Side-chain swaps in a nanobody against an SCP2 domain-containing protein

The target was an SCP2 domain-containing protein from Alcaligenaceae: MIDIQESLAQLPERFNKKLYFVQHAKRLNTRFLLVSGDASYRIQILEGKVAAVQTGPFIMGEWDFCIRADEDTWQIFWSPAPPPGYHDVMALSKARRMSIQGNIYPFMSNLLYFKELLSTVRHPGATK

The starting nanobody, numbered sequentially along its chain, was: QVQLVESGGGLVQAGGSLRLSCAASESTRTFIFMGWFRQAPGPEREFVATIFDDGEETYYRNSVKGRFTISRDNAKNTVYLQMNNMKPEDTAVYYCAAYGESDGGGSDDVMYWGQGTQVTVSS

The two are predicted to dock like this:
């Protein structure tokens, strides 16, 4: 079990040093929600870097899209060796255990970027 | 080995229509989704539309909602993009995409790409 809030708060430090992904997404500017059960987190991307991570709730906030699942789905997804089908956001979406809602253009146009961003939440030494 | 074959591109006047099709090799193969991306002059390939393997769940880029319709023929493992009321900004190379398990007995899902078909909308 990971502390989701603490792990997401570490994204600027841990993800922004992945220069290949940052450099290939210099035109990416978006805000999205990550929703884990009743908890929500807004993540702002500016020029391919994680610029802010804010904990909800958000009453009048703005974002382009959200990625929603219950907490146990996120915990399995972020475990060191997730079962087949839990390792991938699109597989979870097909299984209706995760949903991607709103203006999904930034997400779908940068699918590999967001897969790497989300995988950064996993602890060091997680199985590849 | 998965191969995607696109067809239906061409030149159309603004307000006109085109229908793209994309056939996947291994006609019984199930992908998580198939869809269309496009690349206008510039560096980025843009999401246009996807359809999941159940044929019902679809997603669209906001600027094409109401004008473009993605559909699927499950028997032929073929996806279509009906493009109506086309605009000059729709001019791009359109790429078919399929997302699912790797041919090599994969640990990760992968994106397969077609070679692209040119769509040009004259004003």
């Amino acid at each position: 079990m990971i502390d989701i809030q603490e792990s997401l708060a570490q994204l600027p430090e841990r993800f922004n040093k992945k220069l290949y992904f940052v450099q290939h997404a210099k035109r990416l500017n978006t805000r999205f929600l990550l929703v884990s059960g009743d908890a929500s987190y807004r993540i702002q991307i500016l020029e391919g870097k994680v610029a802010a991570v804010q904990t909800g709730p958000f009453i009048m906030g703005e974002w382009d899209f959200c990625i929603r699942a219950d907490e146990d789905t996120w915990q399995i997804f972020w475990s060191p060796a997730p079962p087949p089908g839990y390792h991938d956001v699109m597989a979870l979406s097909k299984a209706r255990r995760m949903s991607i809602q709103g203006n999904i253009y930034p997400f779908m146009s940068n699918l590999l970027y967001f897969k790497e961003l989300l995988s950064t939440v996993r602890h060091p030494g997680a199985t590849k | 080995q998965v191969q995607l074959v696109e067809s239906g591109g061409g030149l159309v006047q603004a307000g006109g229509s085109l229908r793209l099709s994309c056939a996947a090799s291994e006609s019984t193969r199930t992908f998580i989704f198939m869809g269309w991306f496009r690349q206008a002059p510039g560096p980025e390939r843009e999401f246009v539309a996807t359809i999941f393997d159940d044929g019902e769940e679809t997603y669209y880029r906001n600027s094409v909602k109401g004008r473009f319709t993605i559909s699927r023929d499950n028997a032929k493992n073929t996806v279509y993009l009906q493009m109506n009321n086309m605009k000059p900004e729709d001019t791009a190379v359109y790429y078919c995409a399929a997302y699912g398990e790797s041919d090599g007995g994969g640990s990760d899902d992968v994106m397969y790409w077609g070679q692209g078909t040119q769509v040009t909308v004259s004003s």

All structures and binding effects described here were predicted by computation, and none was measured.

The first round made M111R in the binder's CDR3, and the variant was expected to be a weaker binder than the start. Neither could be placed reliably on the target, so no contact explained the difference. The start remained the parent sequence.

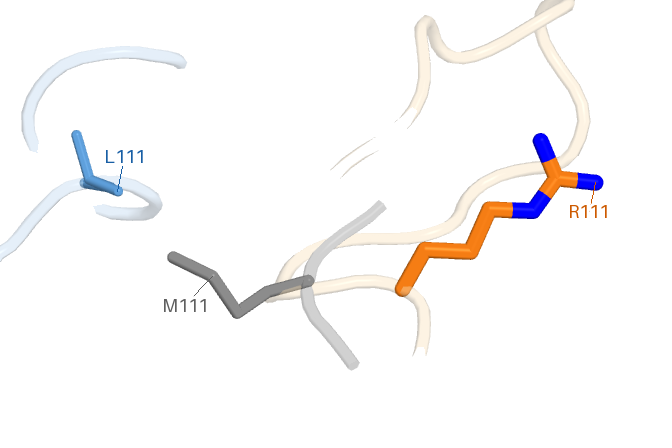
M111R beside target L111, with the old side chain gray, the new one orange and the target blue. Each close-up shows one of several predicted models, with close polar atoms joined by dashes; the text goes by what most predictions agree on, which may be fewer bonds.

F33W/F52H, in CDR1 and CDR2, was also expected to be a weaker binder. The binding geometry remained uncertain and neither swap could be singled out, so both were dropped.

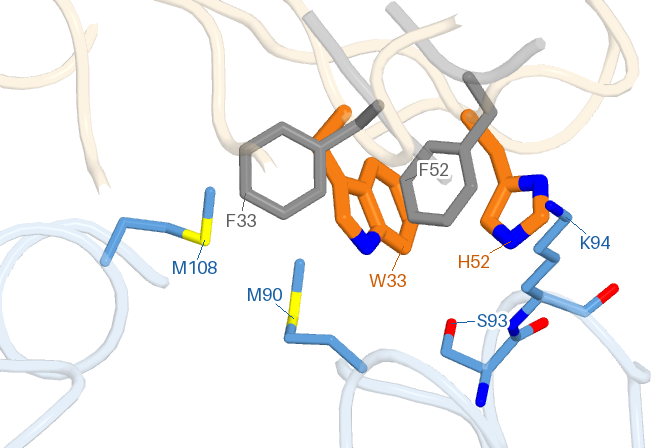
F33W/F52H with target M90, S93, K94 and M108.

With G106Y in CDR3, the nanobody was expected to be a much stronger binder. It now took up a defined position on the target, although Y106 made no consistent contact there. Glycine is very flexible, so replacing it may have favored a suitable loop shape. This variant became the parent sequence.

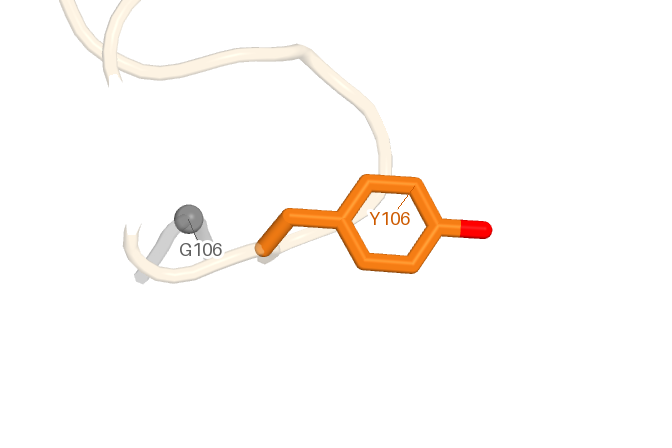
G106Y, with no target residue near enough to draw.

I32T in CDR1 gave what was expected to be a weaker binder. Isoleucine had rested against target M90, A91 and K94, whereas threonine lost A91. A smaller, more polar side chain probably covered this greasy helical patch less well, and I32 stayed.

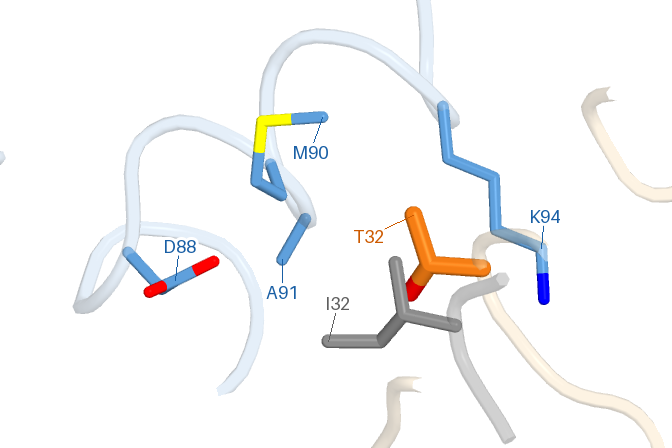
I32T with target D88, M90, A91 and K94.

The next round tried D108S in CDR3, and a weaker binder was expected. Aspartate had only grazed target K115, and serine made no lasting contact. Binder E46 also lost its packing against target Y105, and binder Y59 its hydrogen bond to target S93. Removing the charge may have shifted the whole nanobody, and the swap was discarded.

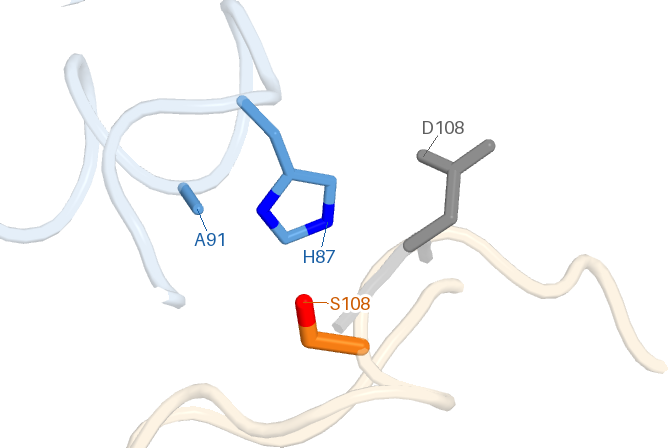
D108S with target H87 and A91, the old binder overlaid on the new pose.

F52M in CDR2 was expected to leave binding about unchanged. Methionine kept phenylalanine's contacts with target M90 and K94 but lost S93, while binder D109 gained packing against target H87. A long nonpolar side chain apparently could stand in for the ring, but with no clear gain the parent sequence kept F52.

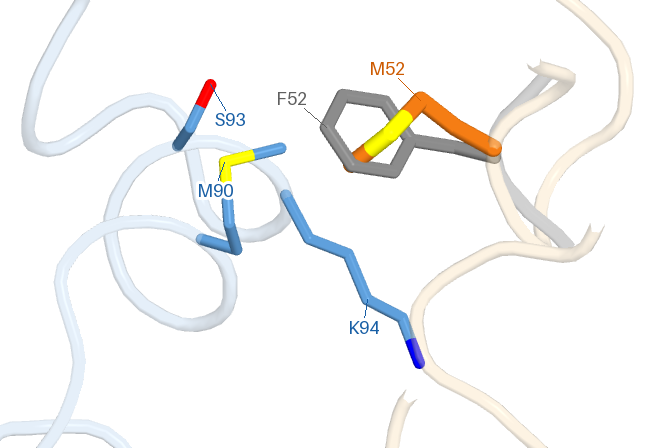
F52M with target M90, S93 and K94.

After E101D in CDR3, the design was expected to be a far weaker binder. Glutamate had no persistent target contact, yet shortening it by one carbon left the complex without a reliable arrangement. The contacts did not explain this, though a role in loop shape was possible. E101 was retained.

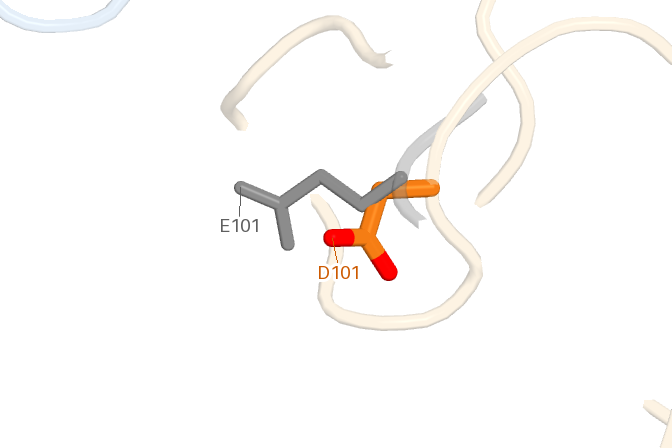
E101D, with no target residue within drawing range.

I32L/D109Y, in CDR1 and CDR3, was expected to be a stronger binder. Leucine covered target M90, A91 and K94 just as isoleucine had. Binder D109 had hydrogen-bonded to target H87 and, through the backbone, to K115, but sat near the like charge of target D88. Tyrosine instead packed against H87 and D88, plausibly relieving repulsion. Binder Y59 gained contact with target M90, while binder F52 lost target S93. Neither swap could be credited alone, and both entered the parent sequence.

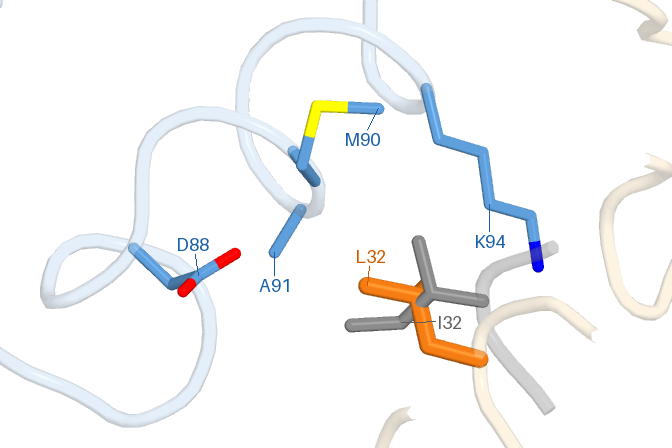
I32L with target D88, M90, A91 and K94.

A round with D108Y yielded what was expected to be a weaker binder. In the new parent sequence, D108 formed a salt bridge with target K115. Tyrosine merely brushed target H87, and binder Y59 came away from target M90. Together with the serine result, this suggested a need for negative charge, so D108 stayed.

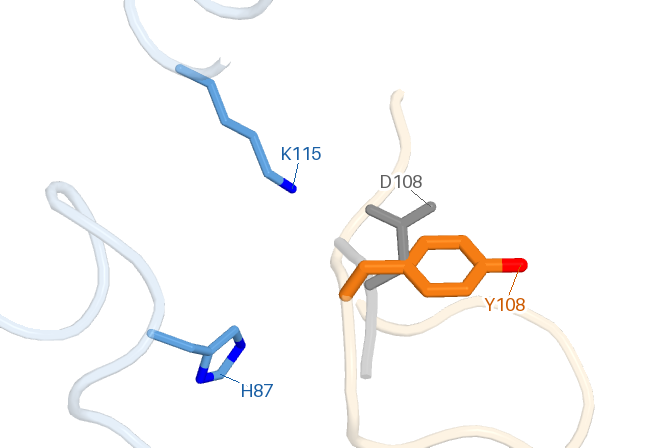
D108Y with target H87 and K115.

Y109L was expected to be a weaker binder. Leucine packed against target D88 and made a backbone hydrogen bond to K115, but gave up H87, and binder Y59 again lost target M90. The broad tyrosine ring, which was kept, seemed better able to span both loop residues.

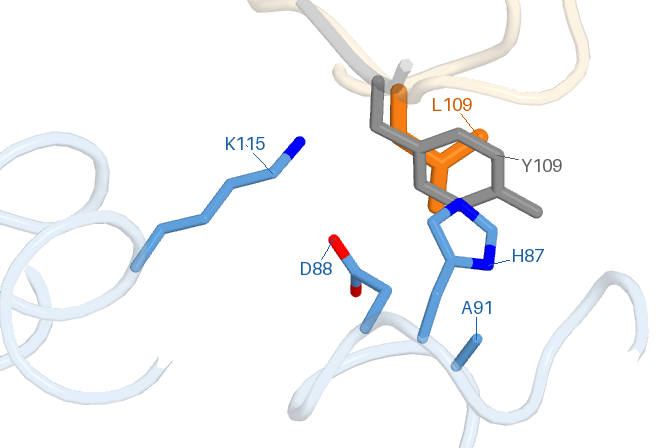
Y109L with target H87, D88, A91 and K115.

For L32S/F52L, the expectation was a much weaker binder. Both original side chains had lain against target M90 and K94, with L32 also reaching A91, and the variant had no dependable placement. Shrinking both probably removed too much nonpolar surface, though their shares could not be separated. Neither swap was kept.

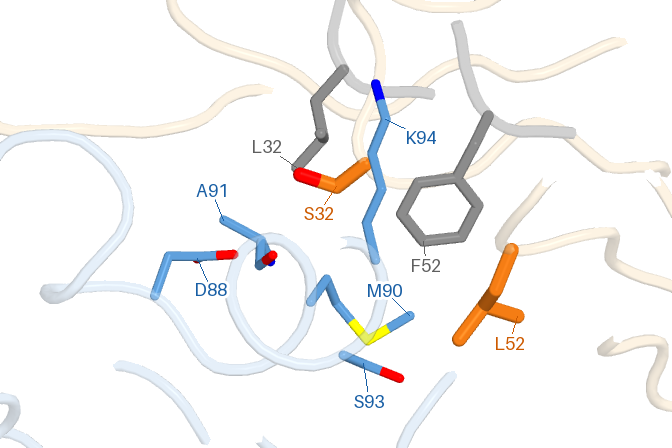
L32S/F52L with target D88, M90, A91, S93 and K94.

Y99N in CDR3 was expected to be a far weaker binder too. Tyrosine had hydrogen-bonded to target D88 and K115 while packing against D88, M90 and L111. With asparagine, no convincing complex emerged. Asparagine can form hydrogen bonds, but presumably lacked the reach and the ring to do both jobs, so Y99 remained.

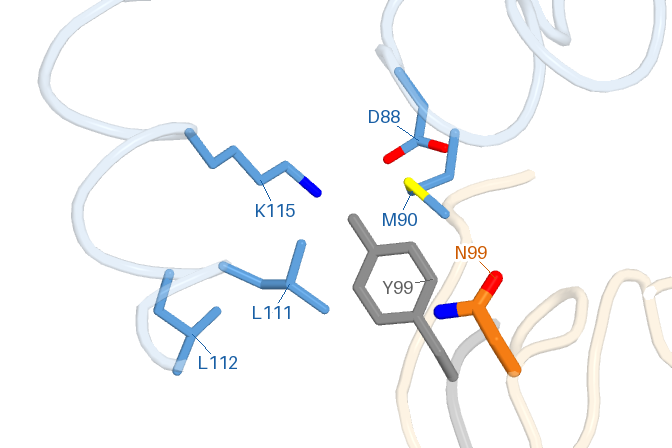
Y99N with target D88, M90, L111, L112 and K115.

The following round made F52T, and a much weaker binder was expected. Threonine held neither of phenylalanine's contacts, target M90 and K94. Binder Y59 also lost M90, and binder Y99 its hydrogen bond to target K115. Since methionine had been tolerated, this position seemed to need nonpolar bulk more than aromaticity. F52 stayed.

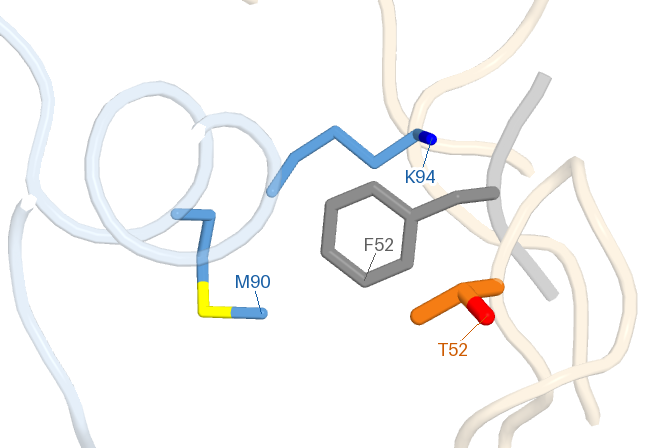
F52T with target M90 and K94.

D53Y in CDR2 produced a design expected to be a far weaker binder. Aspartate's salt bridge to target K94 vanished, tyrosine found no stable partner, and binder Y59 lost target M90. Neighboring binder D54 paired with K94 instead but apparently could not compensate, suggesting that the placement of the charge mattered. The swap was rejected.

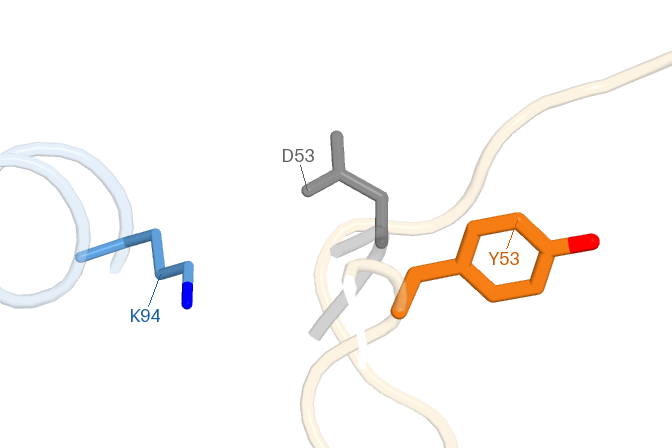
D53Y with target K94.

T50S/Y109L, in CDR2 and CDR3, was expected to be a weaker binder. Serine, like threonine, only skimmed target M108, while leucine again kept target D88, bonded to K115 through the backbone and lost H87. Y109L alone had already been unfavorable, so this said little about T50S. The parent sequence was unchanged.

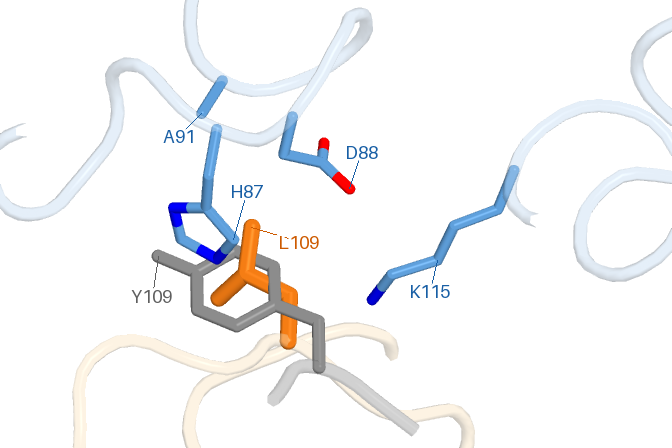
Y109L with target H87, D88, A91 and K115.

With E57L in CDR2, a stronger binder was expected. Glutamate's salt bridge to target R96 gave way to leucine packing against target K94. Exposed salt bridges often contribute little because water competes for both charges, so covering the lysine's hydrocarbon stem may have been worth more. L57 joined the parent sequence.

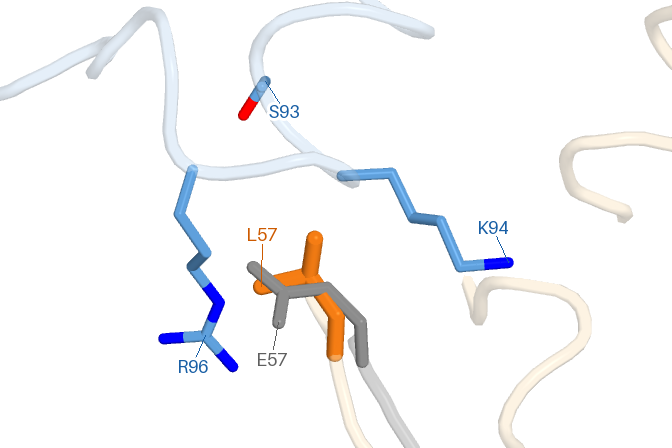
E57L with target S93, K94 and R96.

F33W on its own was expected to be a weaker binder. Tryptophan touched the same target residues as phenylalanine, M90, M108 and L111, and binder M111 even gained contact with target L111. The contacts did not account for the decline, though the larger ring may have fitted awkwardly. F33 was kept.

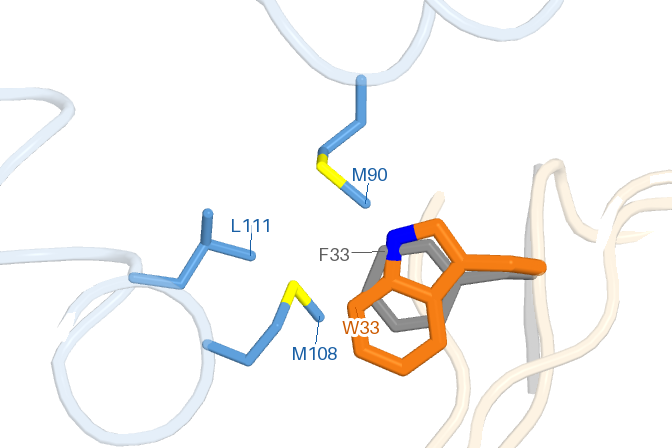
F33W with target M90, M108 and L111.

The best design overall carried I32L/E57L/G106Y/D109Y, had a confidently modelled interface, and was expected to be a far stronger binder than the start: QVQLVESGGGLVQAGGSLRLSCAASESTRTFLFMGWFRQAPGPEREFVATIFDDGELTYYRNSVKGRFTISRDNAKNTVYLQMNNMKPEDTAVYYCAAYGESDGGYSDYVMYWGQGTQVTVSS

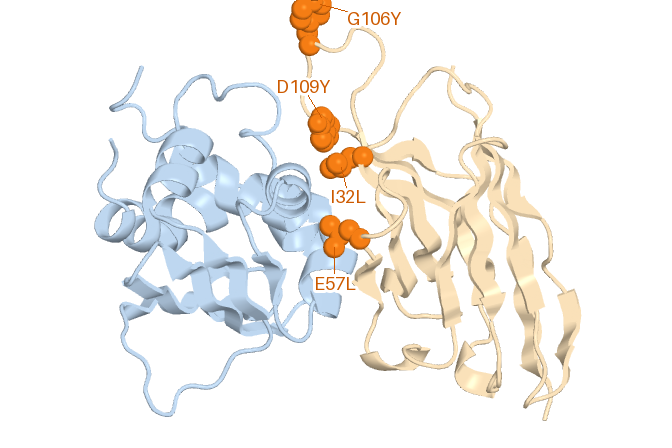
The final complex, target pale blue and binder pale orange, with side chains that differ from the start as orange spheres.

The predictions favored generous nonpolar cover of target M90, A91 and the stem of K94, supplied by binder L32, F52 and L57, with phenylalanine at 33 bridging to target M108 and L111. They favored tyrosine at binder 99 for both packing and hydrogen bonds, and at 109 against target H87 and D88. Aspartates at binder 53 and 108 suited target K94 and K115. Binder Y59 contacted target M90, S93 and I104, and framework residues E44, E46, F47 and R61 extended the interface over target R27, I104, Y105, M108 and S109, although none of these binder positions was varied.

Away from direct contact, the predictions preferred Y106 and E101 in the binder's CDR3. They argued against small polar side chains at binder 32, 52 and 99, tryptophan at 33, leucine at 109, and removing the negative charge at 53 or 108.